Researcher: The target is a bacterial thioesterase domain-containing protein: MSEHKPPTHEDVIEYLRDIEPRTVHQTLGLRITRFAAEGCVVETEVDARLFQHAGIVHGGIYALMAESAASTAAAFAVDVSQFRVAGQEISCSHVRPATGGSLRAEARLIHRGKSSLVYLADVENDGKLVSTCRITMAVRPLAG

The starting design is an 87-residue minibinder: SEFKDEIKGYLAKLRKAFDKGVAEDDLQLIKNNVLPLLLIVIEYVLDSGARSLYTDEEWNAFEAMKEKIKTGKATKQDVKDFFDLNQ

Predicted complex (target, then binder):
Amino acid sequence: MSEHKPPTHEDVIEYLRDIEPRTVHQTLGLRITRFAAEGCVVETEVDARLFQHAGIVHGGIYALMAESAASTAAAFAVDVSQFRVAGQEISCSHVRPATGGSLRAEARLIHRGKSSLVYLADVENDGKLVSTCRITMAVRPLAG
Amino acid sequence: SEFKDEIKGYLAKLRKAFDKGVAEDDLQLIKNNVLPLLLIVIEYVLDSGARSLYTDEEWNAFEAMKEKIKTGKATKQDVKDFFDLNQ
Repeated sequence: MSEHKPPTHEDVIEYLRDIEPRTVHQTLGLRITRFAAEGCVVETEVDARLFQHAGIVHGGIYALMAESAASTAAAFAVDVSQFRVAGQEISCSHVRPATGGSLRAEARLIHRGKSSLVYLADVENDGKLVSTCRITMAVRPLAG
Repeated sequence: SEFKDEIKGYLAKLRKAFDKGVAEDDLQLIKNNVLPLLLIVIEYVLDSGARSLYTDEEWNAFEAMKEKIKTGKATKQDVKDFFDLNQ
């Protein structure tokens, strides 16, 4: 004889099913080593996972690191209970190859608007500039 | 310390979003906005050489929450308990 069979919030909401933070950061070994609303640093060690077929770091890695740094900073620049951020535009000038050592992307906020945040980001390989980037992050309300 | 106070500030912002997600039954807010950023904060703490600034209980909570988020096993109660410990 069943006395009681109520649904509970635990049966519906306590398990945040399929929250699996698989990210490009995990896959490529990117680490966030400093973050704030006004700036963020992303670092990694160069290895073959980052190479294009000619044996140098793919320029897309620089752009990825720069946008990752900007998007992380932007996420902490907004009230995430009310807004989300998304990359809107990125422009990079790749100015040197890299074949080893470490990469460091540092994003710094240069414009805070109502619906956008703009960051500059420099990517360095062992202290030498390999890319300079500008990133626009869109700020949008969460859907109701 | 200044480091610990800064981390508490970030956690407070995430707690606000988490509490809203719970109150409004908005699993998307928690899953897509809160947990990814919480993982970023946790990994930053664990990788910053900050061990001596935290009690064993606090440090173990960072490690456990990291594992639960990365394996998709974090529950709402787990997240609530984590925030309560780090107030």

Where do they meet?

Modeller: The binder's first two helices cover a largely hydrophobic patch formed by the target's Ile32–Phe35 strand and helical Thr72, Ala75 and Phe76. Target loops flank it, with Asp79–Ser81 in one and Tyr15 and Ile19 in another. Every structure and binding outcome here is a prediction, with no measurement behind it.

Researcher: What do the binder substitutions p.Leu35Tyr and p.Lys76Pro do to binding?

Modeller: They weaken predicted binding. In binder helix 2, Leu35 rests against target Ile19, whereas Tyr35 finds no lasting partner. In helix 4, proline loses lysine's faint contact with target Glu14 and Leu16. Either could be responsible, so the starting design stays.

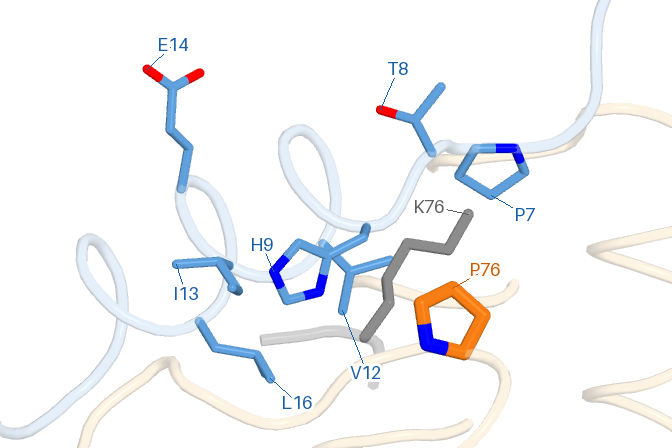
The p.Lys76Pro substitution near target Glu14 and Leu16, with the old side chain gray, the new one orange and target residues blue. In every panel, a dashed line is a polar contact in that particular model; a bond that most other predictions lack is treated as absent in the text.

Researcher: True or false: with p.Asn33Trp and p.Leu37Gln, the binder no longer binds as well as the best design so far.

Modeller: True, it is predicted to bind far less well, with no reliable placement on the target. Asn33 hydrogen-bonds to the target's Val80 backbone, and Leu37 nestles against target Ala75, Phe76 and Val80. Added bulk at the first position or polarity at the second could disrupt that fit.

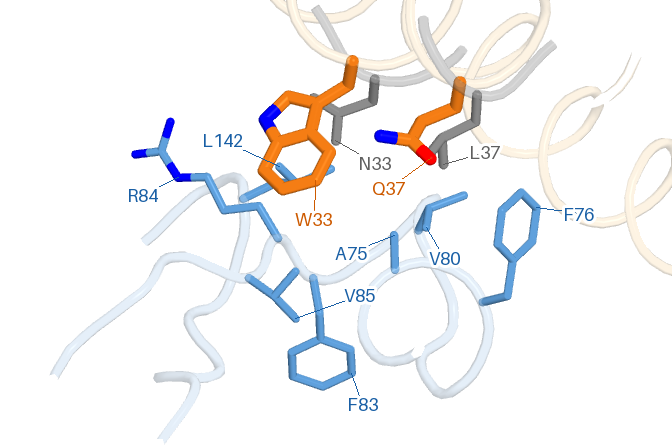
The p.Asn33Trp and p.Leu37Gln substitutions with target Ala75, Phe76 and Val80.

Researcher: Is the p.Lys16Arg mutant better, worse or the same?

Modeller: About the same, by prediction. Lys16 in helix 1 forms a salt bridge with target Asp79, while arginine only brushes target Ser81. Binder Ile69 gains contact with target Ile19, so the bridge may be dispensable or its loss offset. Lysine stays.

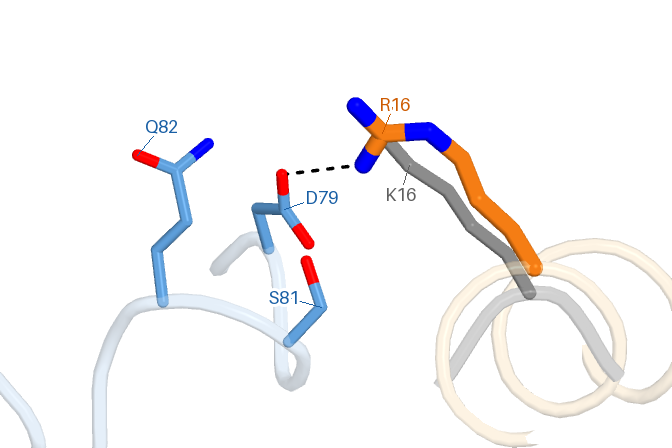
The p.Lys16Arg substitution beside target Asp79 and Ser81.

Researcher: What happens to binding if we go with p.Val41Leu?

Modeller: It improves in the model. Both residues meet target Phe35 and Phe76 from helix 2, but leucine reaches farther and may fill the space better. The binder shifts: its Tyr10 moves a backbone hydrogen bond from target Phe35 to Ala37 and gains contact with Ala36 and Ala37, while its Tyr44 leaves target Thr33. This becomes the best design so far.

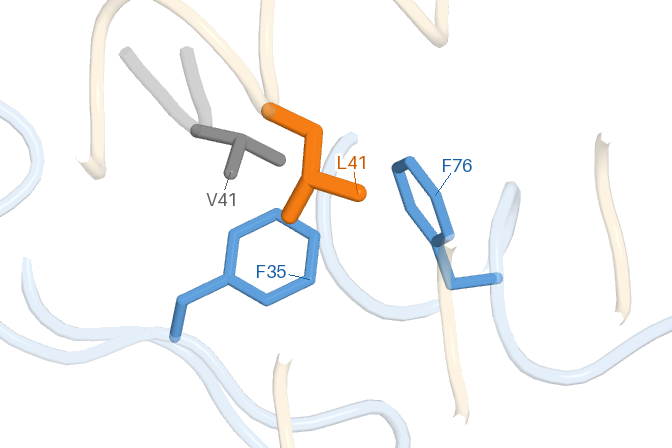
The p.Val41Leu substitution with target Phe35 and Phe76.

Researcher: Were the binder to carry p.Tyr10Lys and p.Leu35Phe, how would it fare?

Modeller: Likely better than the best design so far. Lys10 gives up target Ala36 and Ala37 but still lies against Phe35 and Phe76, and hydrogen-bonds to the Phe35 backbone. Binder Phe35 keeps the partners leucine now has, target Ile13 and Tyr15, offering them a broader face. Binder Leu39 gains target Tyr15, and Tyr44 regains target Thr33. Both substitutions carry forward, their contributions unresolved.

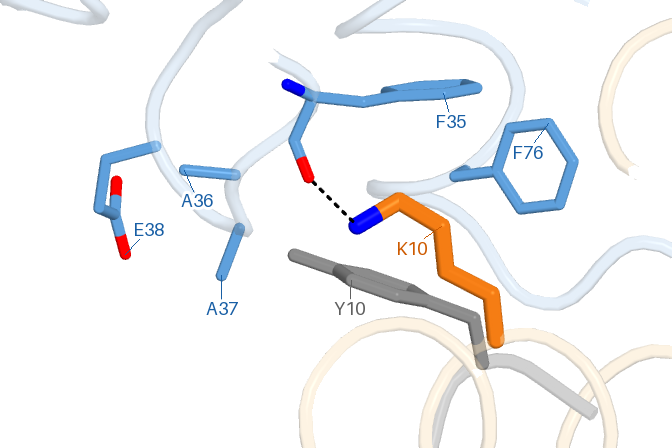
The p.Tyr10Lys substitution among target Phe35, Ala36, Ala37 and Phe76.

Researcher: How do p.Lys10Ile and p.Tyr44Arg look for binding?

Modeller: Very poor; predicted binding deteriorates sharply. Ile10 keeps both target phenylalanines but loses the hydrogen bond. Tyr44 spans target Ile32 through Phe35, whereas arginine retains only Phe35 and its backbone hydrogen bond, suggesting that the ring covers this strand better. Other binder contacts with target Phe76 and Val80 also disappear.

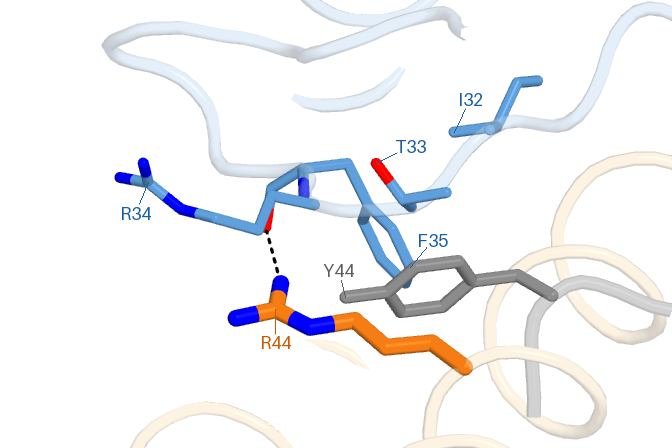
The p.Tyr44Arg substitution along target Ile32 to Phe35.

Researcher: What do p.Lys20Leu and p.Phe35Gln do to binding?

Modeller: They greatly weaken predicted binding, leaving no dependable model of the complex. Lys20 only grazes target Ser81 and Gln82, while binder Phe35 lies against target Ile13 and Tyr15. Losing that hydrophobic ring is the likelier cause, though it is not isolated here.

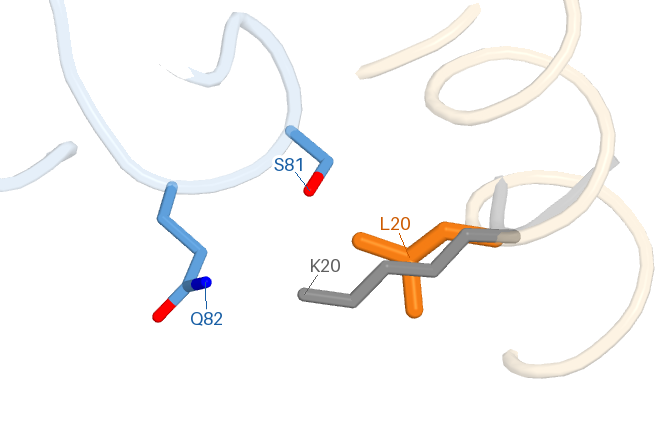
The p.Lys20Leu substitution near target Ser81 and Gln82, overlaid on the earlier design's pose.

Researcher: True or false: with p.Leu14Val and p.Lys20Gln, the binder no longer matches the best design so far.

Modeller: True, its predicted binding is much weaker. Leu14 in helix 1 leans on target Phe76, which the shorter valine scarcely reaches. Gln20 adds hydrogen bonds to target Ser81, but the binder shifts and loses contacts with target Ile13, Tyr15 and Phe83. The new bonds apparently cannot compensate.

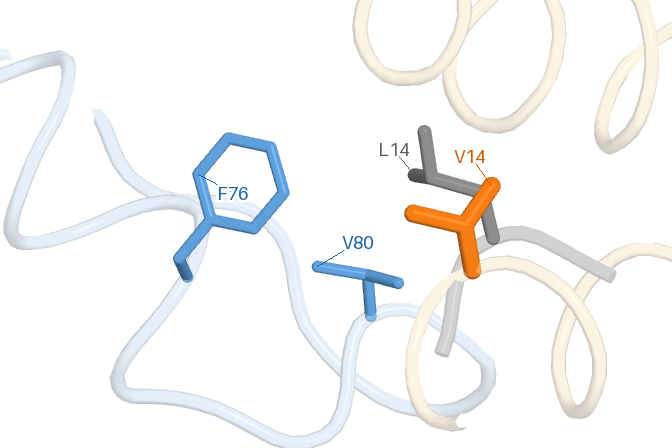
The p.Leu14Val substitution beside target Phe76 and Val80.

Researcher: Is the mutant with p.Asn33Gln and p.Asn86Gln better, worse or the same?

Modeller: Better, by prediction. Like asparagine, Gln33 hydrogen-bonds to the target backbone at Val80 and Phe83 and touches Leu142. Position 86 in helix 4 makes no lasting contact with either residue. The contacts do not explain the gain, but both substitutions join the best design so far.

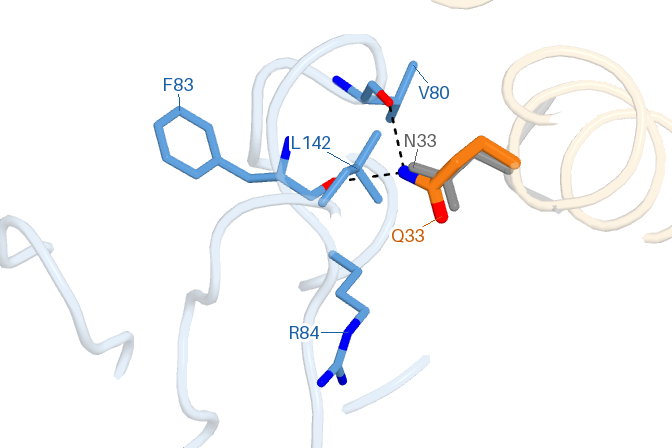
The p.Asn33Gln substitution with target Val80, Phe83 and Leu142.

Researcher: What happens if we go with p.Glu6Val and p.Lys10Ile?

Modeller: Predicted binding gets weaker. Position 6 is marginal either way, skimming target Phe35. Ile10 again touches target Phe35 and Phe76 without the backbone hydrogen bond. Tyrosine and lysine can both donate one, so a donor may matter here, although isoleucine never appears alone.

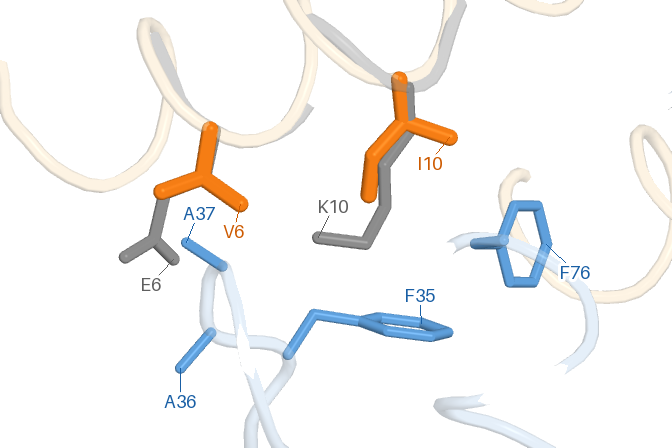
The p.Lys10Ile and p.Glu6Val substitutions near target Phe35, Ala36 and Phe76.

Researcher: Were the binder to carry p.Ile69Lys and p.Thr75Asn, how would it fare?

Modeller: Likely far worse. In helix 3, Ile69 contacts target Tyr15, but lysine goes to Leu16 and Ile19. In the following binder loop, Asn75 trades target Asp11 and Val12 for His9. The binder moves, and its Ile30, Lys31 and Phe35 all lose target Ile13, suggesting a poorer fit along that loop.

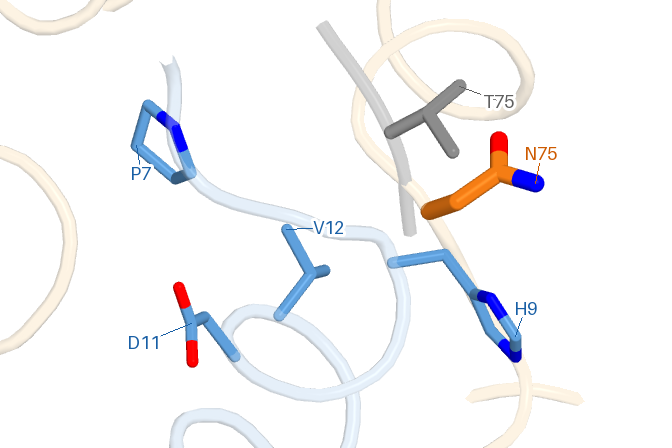
The p.Thr75Asn substitution near target His9, Asp11 and Val12.

Researcher: How do p.Lys13Phe and p.Thr75Ile look for binding?

Modeller: Poor; modelled binding deteriorates. Phe13 touches target Phe76, Val78 and Val80 but cannot make lysine's hydrogen bond to the Phe76 backbone, and binder Ala17 loses target Val80. Ile75 keeps target Asp11 and Val12 and adds Pro7. The extra hydrophobic contact does not seem to repay the losses.

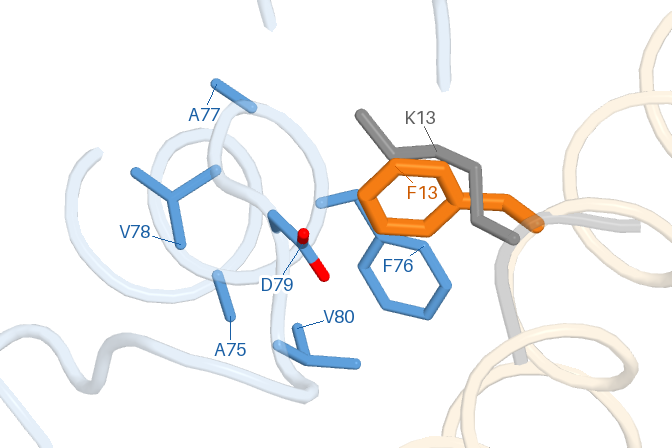
The p.Lys13Phe substitution with target Phe76, Val78 and Val80.

Researcher: What does p.Gly72Tyr do to binding?

Modeller: It weakens predicted binding. Gly72, in a binder loop, lightly skirts target Val12 through Leu16. Tyrosine reaches target Leu16 and Arg17, and contacts form elsewhere with Leu16 and Arg84, but binder Ile30 and Lys31 lose target Ile13, and binder Phe35 loses Tyr15. The side chain probably crowds this close approach.

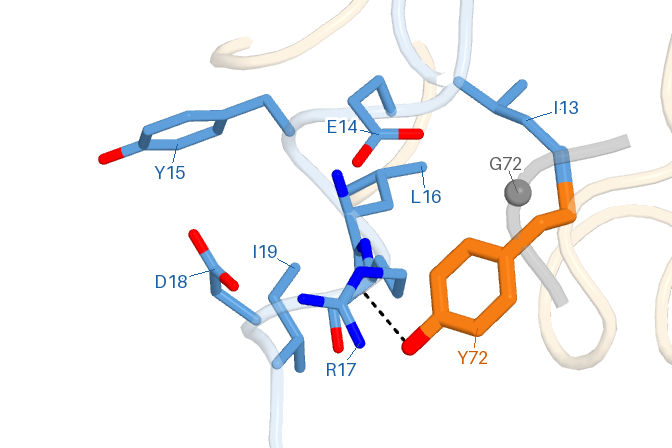
The p.Gly72Tyr substitution beside the target loop from Ile13 to Ile19.

Researcher: True or false: with p.Gln33Trp and p.Pro36Phe, the binder no longer binds as well as the best design so far.

Modeller: True, predicted binding is far weaker, and no convincing arrangement emerges. The substitutions replace Gln33, which bonds to the target's Val80 and Phe83 backbone, and Pro36, which sits against target Tyr15. Large rings may not fit. Both Trp33 mutants fare this way, but each carries a second change.

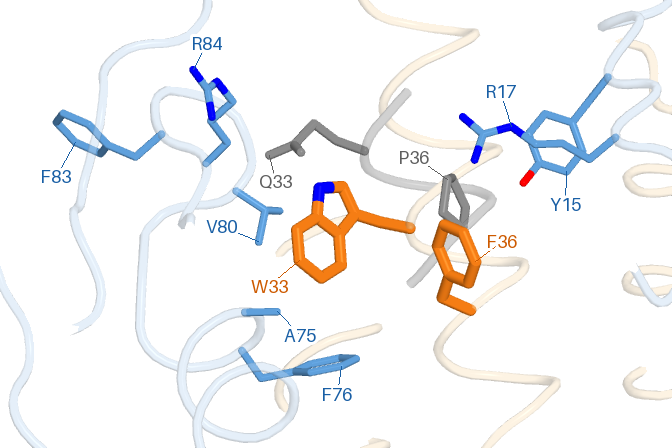
The p.Gln33Trp and p.Pro36Phe substitutions near target Tyr15, Val80 and Phe83, overlaid on the earlier design's pose.

Researcher: Is the mutant with p.Gly72Val and p.Thr75Asp better, worse or the same?

Modeller: Worse, in the model. Val72 meets target Leu16 and Arg17, as tyrosine does. Asp75 loses target Asp11 and Val12, perhaps through charge repulsion. The binder shifts, and its Lys31 gains a salt bridge with target Asp18, but contacts with target Ile13 and Tyr15 are lost, again consistent with crowding at position 72.

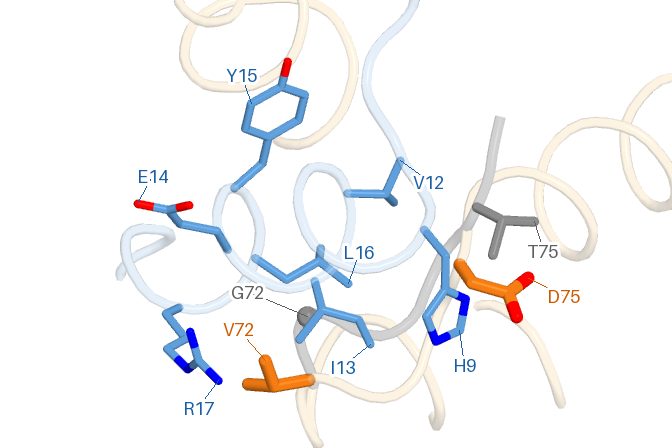
The p.Gly72Val and p.Thr75Asp substitutions near target Val12, Leu16 and Arg17.

Researcher: What happens if we go with p.Lys31Glu and p.Leu41Ile?

Modeller: Predicted binding gets much weaker. Lys31 lies against target Ile13, while glutamate merely brushes Tyr15. Ile41 keeps target Phe76 but loses Phe35. The binder shifts, with its Leu39 leaving target Tyr15 and its Thr75 leaving Asp11. Isoleucine, like valine, branches near the backbone and may fit less well than leucine, though the charge reversal could also be responsible.

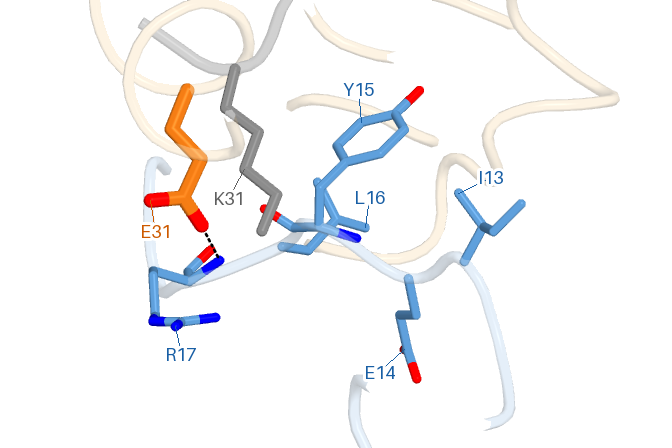
The p.Lys31Glu substitution near target Ile13 and Tyr15.

Researcher: Which design is best overall?

Modeller: The one carrying p.Tyr10Lys, p.Asn33Gln, p.Leu35Phe, p.Val41Leu and p.Asn86Gln. It has a confidently modelled interface and far better predicted binding than the start: SEFKDEIKGKLAKLRKAFDKGVAEDDLQLIKNQVFPLLLILIEYVLDSGARSLYTDEEWNAFEAMKEKIKTGKATKQDVKDFFDLQQ

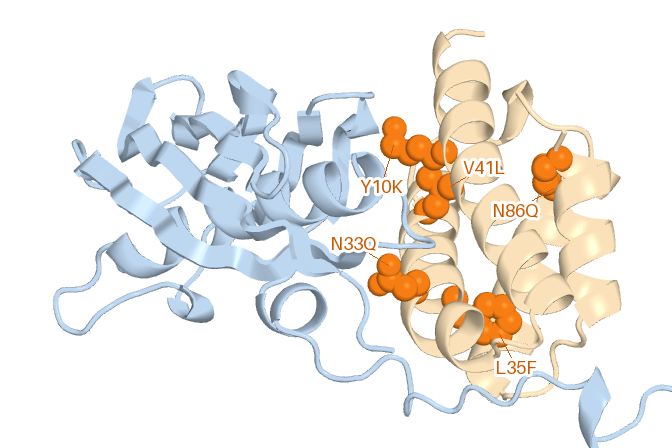
The final complex, with the target pale blue, the binder pale orange and side chains that differ from the start as orange spheres.

Researcher: What does this target want from a binder?

Modeller: The predictions favor hydrophobic cover for target Phe35 and Phe76, supplied by binder Leu14, Leu37 and Leu41, with Tyr44 along the target strand. Around that core, they favor hydrogen-bond donors that reach the target backbone: Lys10, Lys13 and Gln33. Against the target's Asp11–Tyr15 stretch, they favor close packing by binder Lys31, Phe35, Pro36, Ile69 and Thr75, with glycine at 72.

They disfavor tyrosine or valine at binder position 72, large rings at 33 and 36, shorter or more polar replacements for the hydrophobic residues, and trading backbone hydrogen bonds for hydrophobic contact. Only Leu41's predicted benefit and Tyr72's cost are shown by single substitutions; the rest is inferred from paired changes.